Designing a minibinder against a bacterial DUF1064 protein

The target is a bacterial DUF1064 domain-containing protein, and the sequence used here may be a single domain of it. The site is a largely hydrophobic face of beta strands, together with a neighboring helix end and loop.

Target sequence: MTTQFFRPRGRPKHKFGAIPCERDGKKFPSQLERRYYDKLQILQKAGEVLFFLRQIPFDLPGKVRYVCDFQVFYANGEIGFIDTKGKDTALSQTKRKMVEDLYPITIEIVSKV

Starting minibinder, 63 residues: MKLLGIEYSDEEIKEMMKDFMIEYIGATDEQFEIAYPIIIKNASFFIRMMFMLERYLKRKKLQ

Predicted complex (target, then binder):
């Protein structure tokens, strides 16, 4: 049986599922981060979040840096650190564990919103 | 209170933390004024923020 070759004109595919986007004049490296930003704004308008900050740097040995996506100041007086990860790599897990050890904080990983 | 081996007053620490949070992290003046009482009330978190401030000052410090 003979198979005819069809035109293989597939559209380009996104390699990692991370699609840069923009909201409120801010660039987001993924839709997941942008969706969490939108959630935090809703929670802020609802009074559960006082405010939040973006892109919090943590210095690690060897001039390595981990950037946490959000630092959240809740109305109940708690402070949270959230990092949005569509997929959590071994490198990301290692950096996060180093941050949690050196800066005694806990980083919440959010994989869907 | 000591930072980088130098004794600073509470007011001086607040001003350095303000510079750190506004210039390095990107908080507004208003956001800092809301955040600072929360930060200093939690000794564990205050220590965390002081550690971050010290690293920031070392990086920013030129001479």
């Amino acid at each position: 049986m003979t198979t005819q070759f069809f035109r293989p004109r597939g559209r380009p595919k996104h390699k990692f599922g991370a699609i840069p986007c923009e909201r409120d004049g801010k660039k987001f490296p993924s839709q997941l981060e942008r969706r969490y930003y939108d959630k935090l704004q809703i929670l802020q308008k609802a009074g559960e979040v006082l405010f939040f900050l973006r892109q919090i740097p943590f210095d690690l040995p060897g001039k390595v840096r981990y950037v946490c996506d959000f630092q959240v100041f809740y109305a109940n007086g708690e402070i949270g650190f959230i990092d949005t990860k569509g997929k959590d790599t071994a490198l990301s897990q290692t950096k996060r564990k180093m941050v949690e050890d050196l800066y005694p904080i806990t980083i919440e990983i959010v994989s869907k919103v | 209170m000591k930072l980088l081996g130098i004794e600073y007053s509470d007011e001086e620490i607040k001003e350095m933390m303000k510079d750190f949070m506004i210039e390095y992290i990107g908080a507004t003046d208003e956001q800092f004024e809301i955040a600072y009482p929360i930060i200093i009330k939690n000794a564990s978190f205050f220590i965390r923020m002081m550690f971050m401030l010290e690293r920031y000052l070392k990086r920013k410090k030129l001479q």

All structures are modeled, and every effect on binding is a computed estimate that no experiment has tested.

1. This variant mutates binder isoleucine 25 to valine, alanine 35 to valine, arginine 48 to glutamine and arginine 55 to isoleucine. Originally, Ile25 touches target Leu53 and Ile56, Ala35 target Phe51 and Phe73, and Arg48 target Pro104 and Ile105, while Arg55 only grazes the surface. Annotation for the set: predicted affinity-neutral, so the starting design stays. The binder shifts, Val25 loses target Ile56, and Gln48 moves to target Ile79 and Phe81. Gains along binder helix 3 may offset losses along helix 2.

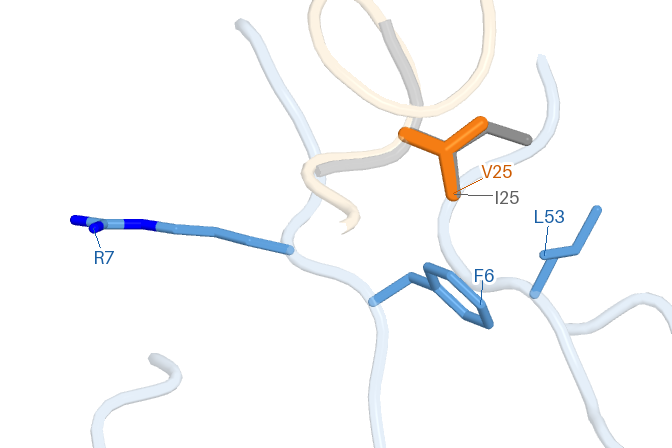
Isoleucine 25 to valine near target Phe6, Arg7 and Leu53, overlaid in the new pose, with the old side chain gray, the new one orange and target residues blue. Only one of the repeated predictions is pictured each time, with dashes for its possible hydrogen bonds; a bond that most other predictions lack is treated as absent in the text.

2. Binder alanine 35, in helix 2 against target Phe51 and Phe73, is mutated to tyrosine. The Tyr35 form is predicted to grip the target more tightly and becomes the best design so far. The ring meets target Phe51 and Leu53, binder Ile38 and Ile39 reach target Phe51, and binder Ser44 hydrogen-bonds to the backbone of target Gly77. These gains apparently outweigh contacts lost by binder Ala27, Gln31 and Ile34.

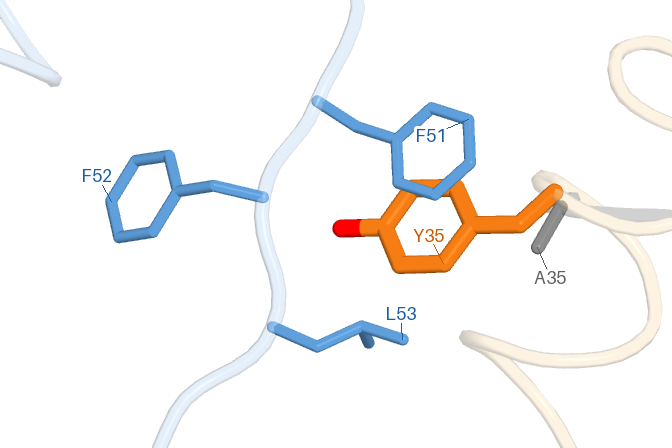
Alanine 35 to tyrosine, overlaid in the new pose, with target Phe51, Phe52 and Leu53.

3. Binder phenylalanine 51, in helix 3 against target Tyr103 and Pro104, is mutated to histidine. If this mutation is made, the binder is expected to bind far worse, so it is dropped. No reliable bound arrangement emerges. This version of the binder may depend on the more hydrophobic ring, but there are no new contacts to confirm that.

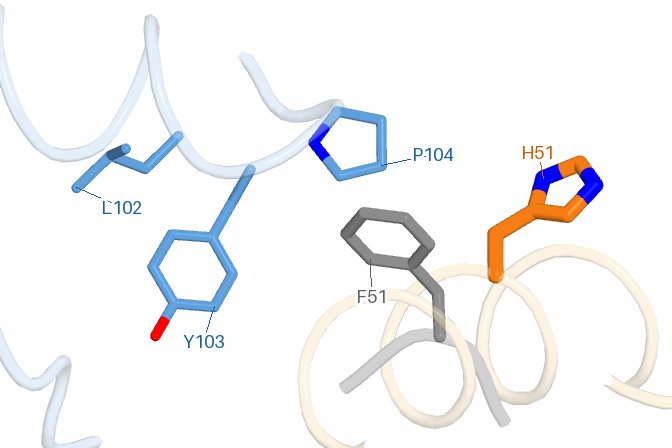
Phenylalanine 51 to histidine beside target Leu102, Tyr103 and Pro104.

4. Binder helix 3 takes phenylalanine 45 to glycine, phenylalanine 51 to methionine, arginine 55 to methionine and arginine 59 to proline. Phe45 covers target Leu50, Phe73, Gly77 and Ile79, binder Phe51 and Arg55 share target Tyr103, and Arg59 meets target Asp59. If the binder takes on these mutations, its predicted engagement is severely impaired, and they are discarded. The model cannot place it with confidence. Glycine and proline both tend to destabilize helices, though no single cause is isolated.

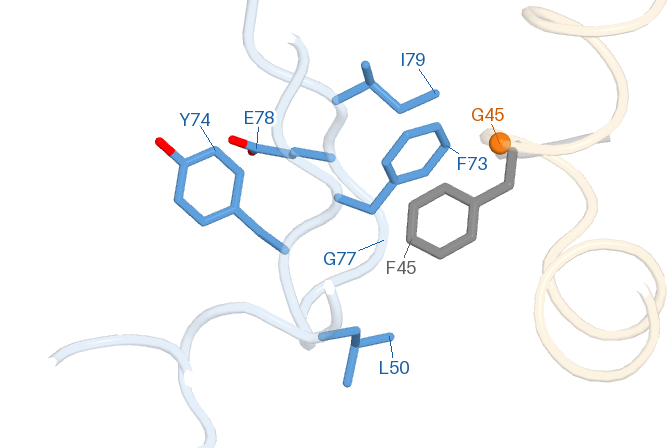
Phenylalanine 45 to glycine, superposed on the earlier pose, with target Leu50, Phe73, Gly77 and Ile79.

5. Binder tyrosine 35, which rests on target Phe51 and Leu53, is mutated to glycine. Annotation for Gly35: affinity-neutral in the model, so tyrosine stays. Glycine hardly reaches the target, but the binder shifts, bringing its Ala27, Gln31 and Ile34 onto target Leu53, Phe51 and Leu50 respectively. Helix 2 seems to have an alternative seating of similar value.

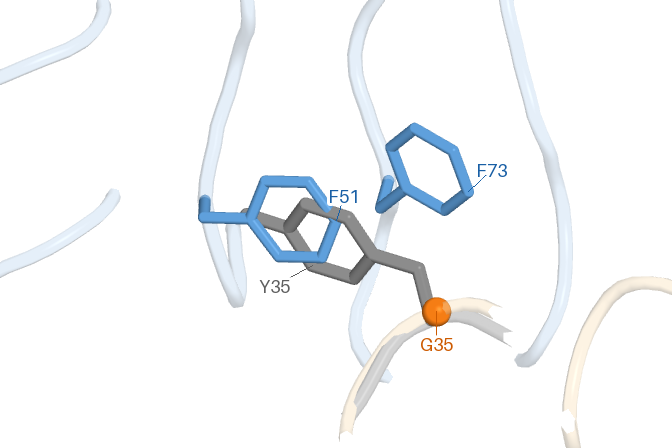
Tyrosine 35 to glycine, overlaid in the new pose, with target Phe51 and Phe73.

6. This variant combines binder tyrosine 24 to glutamate, glutamine 31 to glutamate, tyrosine 35 to glycine and arginine 48 to glutamate. Tyr24 touches target Pro57 and hydrogen-bonds to target Asp59, Gln31 has no steady partner, Tyr35 covers target Phe51 and Leu53, and Arg48 meets target Ile79 and Ile105. This form is predicted to grip far more tightly and becomes the best design so far. In a shifted pose, Glu24 forms a salt bridge with target Arg65, Glu31 lies against target Phe51, and Glu48 keeps target Ile105. Better charge pairing is a plausible reason, but the credit belongs to the set.

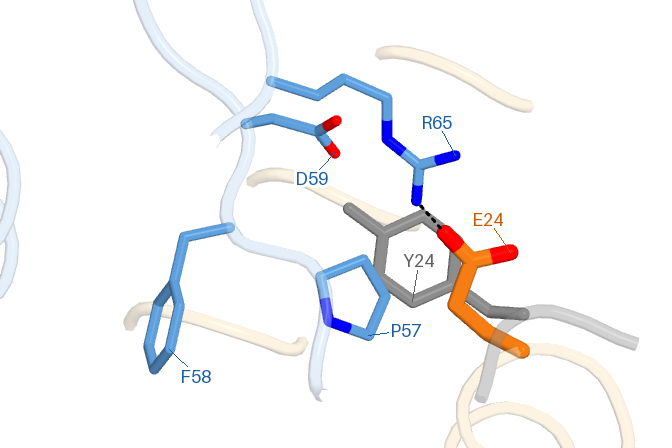
Tyrosine 24 to glutamate with target Pro57, Phe58, Asp59 and Arg65.

7. Binder arginine 55, which touches target Tyr103 and hydrogen-bonds to the backbone of target Leu102, is mutated to alanine. If this mutation is made, the binder is predicted to bind better, and it is carried forward. Ala55 keeps the tyrosine contact without the hydrogen bond. The contacts do not explain the gain, though alanine may steady helix 3 and spare the cost of ordering a long side chain.

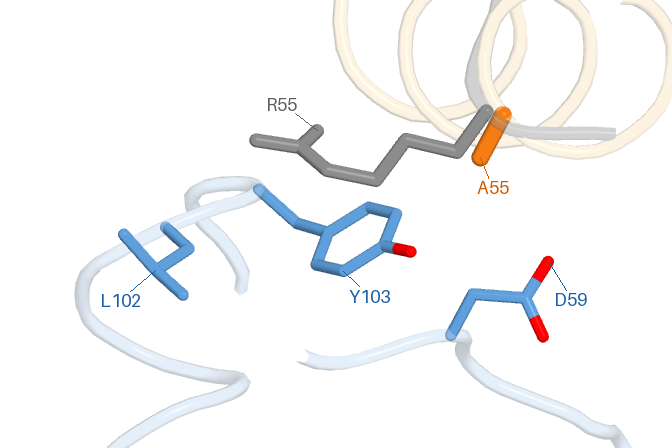
Arginine 55 to alanine with target Asp59, Leu102 and Tyr103.

8. The binder takes glutamate 31 to aspartate, isoleucine 34 to valine, glycine 35 to proline and phenylalanine 51 to leucine. The first three sit around target Phe51, and the last lies on target Tyr103 and Pro104. With these mutations, modeled engagement is greatly impaired, and none is kept. The complex has no dependable geometry. Proline may distort helix 2 just where its neighbors are shortened.

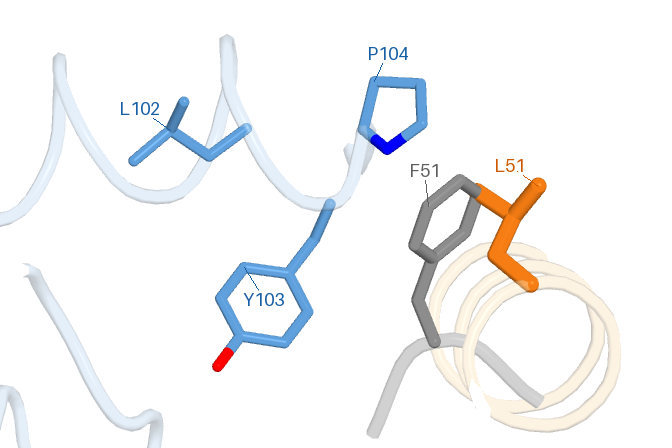
Phenylalanine 51 to leucine, superposed on the earlier pose, with target Leu102, Tyr103 and Pro104.

9. Binder glycine 35, which only brushes target Phe51 and Phe73, is mutated to leucine. Annotation for Leu35: predicted to be strongly affinity-reducing, so glycine stays. Leucine reaches target Phe51, and the binder shifts much as it does with tyrosine, losing contacts at its Ala27, Glu31 and Ile34. Since tyrosine helps in variant 2, the cost probably reflects leucine's shape or the mutations adopted since, rather than bulk alone.

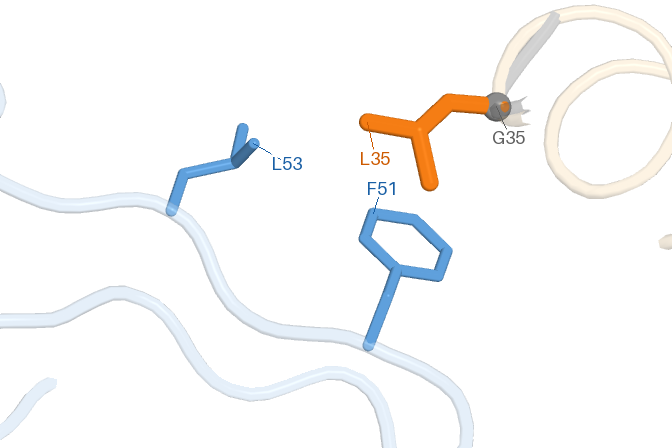
Glycine 35 to leucine, overlaid in the new pose, with target Phe51 and Leu53.

10. Binder glutamate 31, lying against target Phe51, is mutated to aspartate. The Asp31 form is computed to grip far less tightly and is set aside. Aspartate has no steady contact, and binder Ala27 and Ile34 lose theirs, although binder Met21 and Ile38 gain some. With charge unchanged, the likely causes are shorter reach and aspartate's poorer fit in a helix.

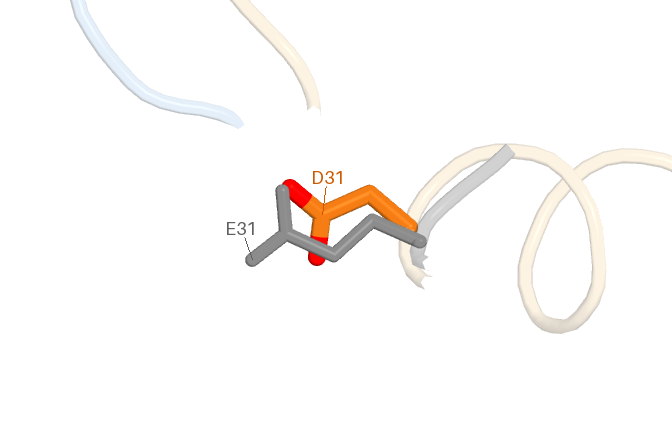
Glutamate 31 to aspartate, overlaid in the new pose, with no target residue near enough to draw.

11. This variant mutates binder methionine 21 to arginine, isoleucine 38 to leucine, glutamate 48 to lysine and alanine 55 to isoleucine. Met21 skims target Leu53 and Phe73, Ile38 touches target Gly77 and Ile79, Glu48 target Ile105, and Ala55 target Tyr103. If these mutations are made, the binder is expected to bind far worse, so they are dropped. Its placement becomes uncertain. Positive charge added beside hydrophobic target residues may contribute.

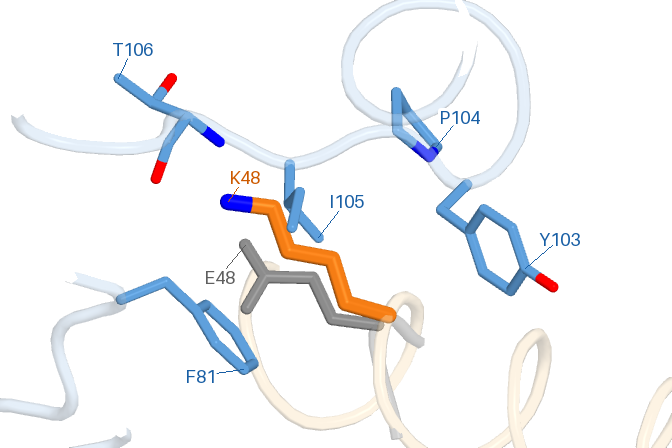
Glutamate 48 to lysine, superposed on the earlier pose, with target Phe81, Pro104 and Ile105.

12. Binder phenylalanine 51, still on target Tyr103 and Pro104, is again mutated to histidine. If the binder takes on His51 now, its predicted engagement is preserved, and phenylalanine stays. Histidine touches target Tyr103 and hydrogen-bonds to its backbone. The contrast with variant 3 suggests that the intervening mutations make the binder less reliant on phenylalanine here.

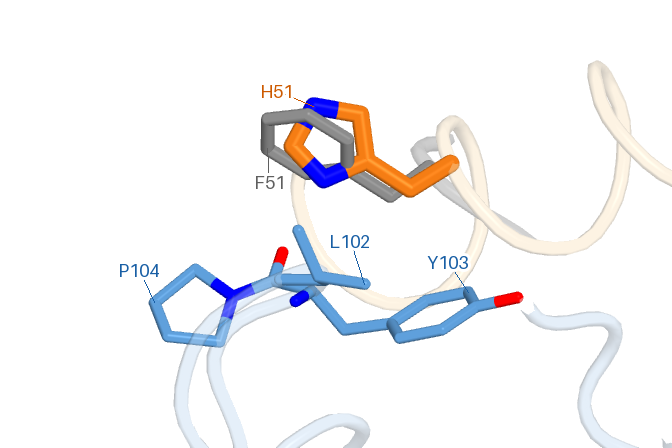
Phenylalanine 51 to histidine with target Leu102, Tyr103 and Pro104.

13. Binder helix 3 takes glutamate 48 to arginine, phenylalanine 51 to glutamate, methionine 52 to alanine and arginine 59 to tyrosine. The first two cover target Tyr103 through Ile105, Met52 sits among target Phe58, Phe81 and Tyr103, and Arg59 forms a salt bridge with target Asp59. Annotation for the set: strongly affinity-reducing by prediction, and not retained. No convincing complex is found, perhaps because hydrophobic packing and a charge pair are removed together.

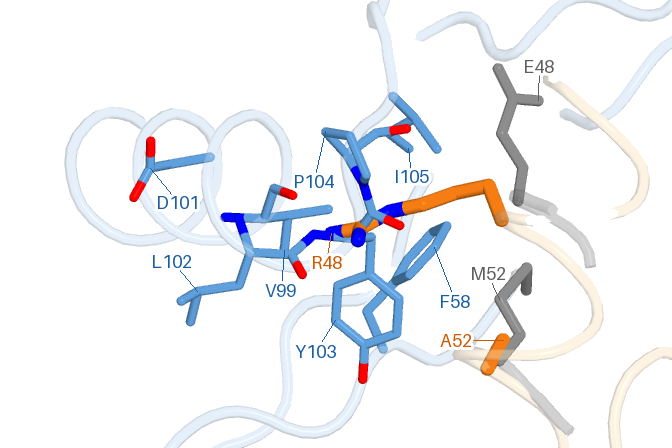
Glutamate 48 to arginine and methionine 52 to alanine, superposed on the earlier pose, with target Phe58, Tyr103, Pro104 and Ile105.

14. The binder takes glutamate 31 to tryptophan, phenylalanine 45 to glutamate, methionine 49 to asparagine and alanine 55 to tyrosine. Glu31 touches target Phe51, Phe45 target Glu78 and Ile79, and Ala55 target Tyr103, while Met49 grazes target Gln71. This form is predicted to grip far less tightly and is discarded. Its position is unresolved, so crowding by the large rings and repulsion from target Glu78 are only possibilities.

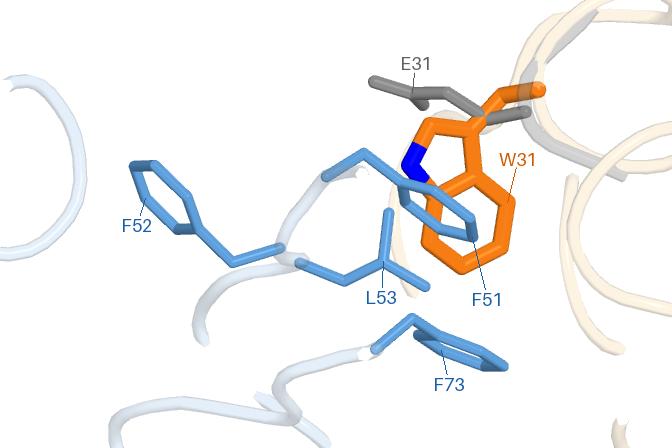
Glutamate 31 to tryptophan, superposed on the earlier pose, with target Phe51, Leu53 and Phe73.

15. Binder isoleucine 38, in helix 2 against target Gly77 and Ile79, is mutated to valine. If this mutation is made, the binder is expected to bind about equally well, so isoleucine stays. Valine keeps both contacts and adds target Phe73, suggesting that either branched side chain fills the space.

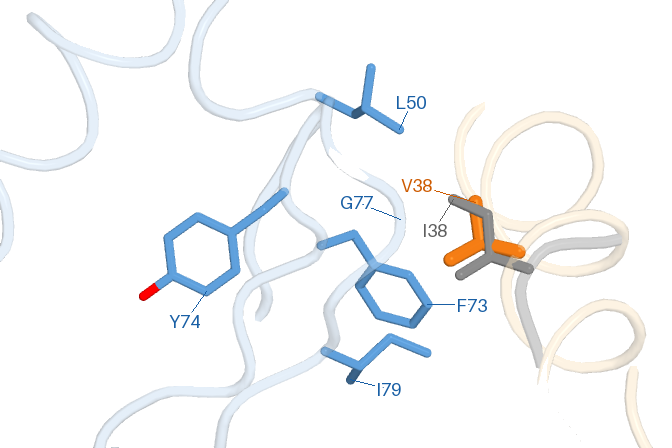
Isoleucine 38 to valine with target Leu50, Phe73, Gly77 and Ile79.

16. This variant combines binder tyrosine 8 to alanine, methionine 16 to alanine, isoleucine 25 to leucine and phenylalanine 45 to asparagine. The first two lack steady target contacts, Ile25 touches target Leu53 and Ile56, and Phe45 target Glu78 and Ile79. If the binder takes on these mutations, its predicted engagement is enhanced, making this the best design so far. Leu25 keeps the same partners, Asn45 hydrogen-bonds to the backbone of target Gly77, and binder Met21 and Ile38 reach target Phe73. The new bond and packing may both help, but no mutation is tested alone.

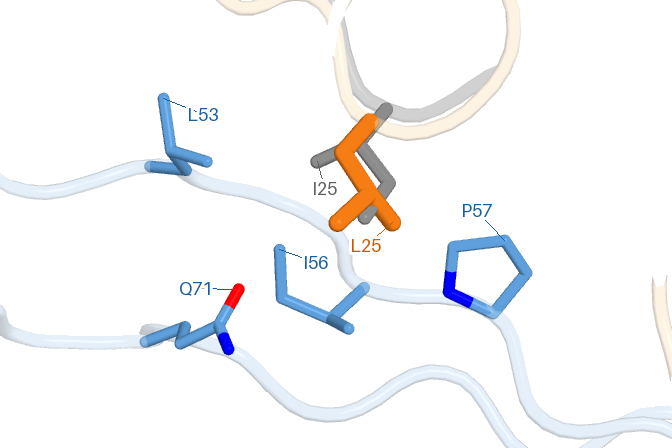
Isoleucine 25 to leucine with target Leu53, Ile56, Pro57 and Gln71.

17. The binder takes glycine 26 to tyrosine, asparagine 45 to histidine, glutamate 48 to asparagine and phenylalanine 51 to methionine. Gly26, in a loop, brushes target Leu53, Asn45 meets target Gly77 and Ile79, and the other two cover target Tyr103 through Ile105. Annotation for the set: predicted affinity-neutral, and not adopted. Tyr26 finds no steady partner, His45 hydrogen-bonds to the backbone of target Ile79, and Asn48 picks up target Pro104 as Met51 releases it. The exchanges appear to balance.

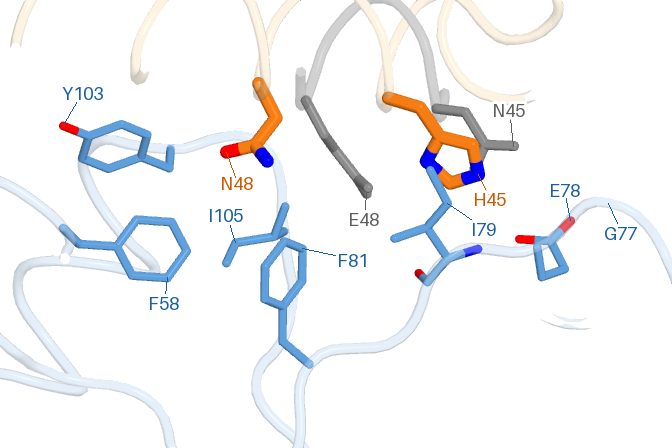
Glutamate 48 to asparagine and asparagine 45 to histidine with target Gly77, Ile79, Tyr103 and Ile105.

The best design overall is variant 16, predicted to bind far better than the start. It differs from that binder by carrying Ala8, Ala16, Glu24, Leu25, Glu31, Gly35, Asn45, Glu48 and Ala55.

Final sequence: MKLLGIEASDEEIKEAMKDFMIEELGATDEEFEIGYPIIIKNASNFIEMMFMLEAYLKRKKLQ

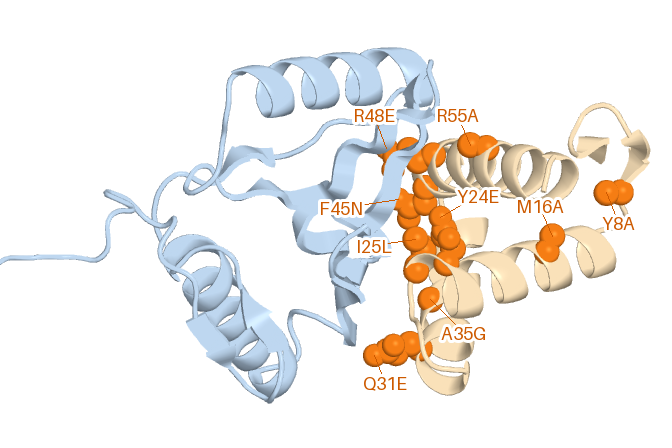
The final complex, with the target pale blue, the binder pale orange and side chains that differ from the start as orange spheres.

The predictions favor hydrophobic coverage of two target patches. Binder Met21, Leu25, Ala27, Ile34, Ile38 and Ile39 cover the strands around target Phe51, Leu53, Phe73 and Ile79, with valine also acceptable at 38. Binder Phe51, Met52 and Ala55 surround target Tyr103, with alanine preferred to arginine at 55. Around these patches, the favored binder pairs Glu24 with target Arg65 and Arg59 with target Asp59, and offers the target backbone a hydrogen bond from position 45, although those choices are tested only in combinations. Binder position 31 favors glutamate's reach, with glycine at 35 alongside it.

The predictions argue against aspartate at binder position 31 and leucine at 35, and tolerate histidine at 51 only in a later background. Less certainly, since the evidence comes from grouped mutations, they also disfavor proline in the contacting helices, added positive charge near the hydrophobic patches, and stripping several helix 3 contacts at once.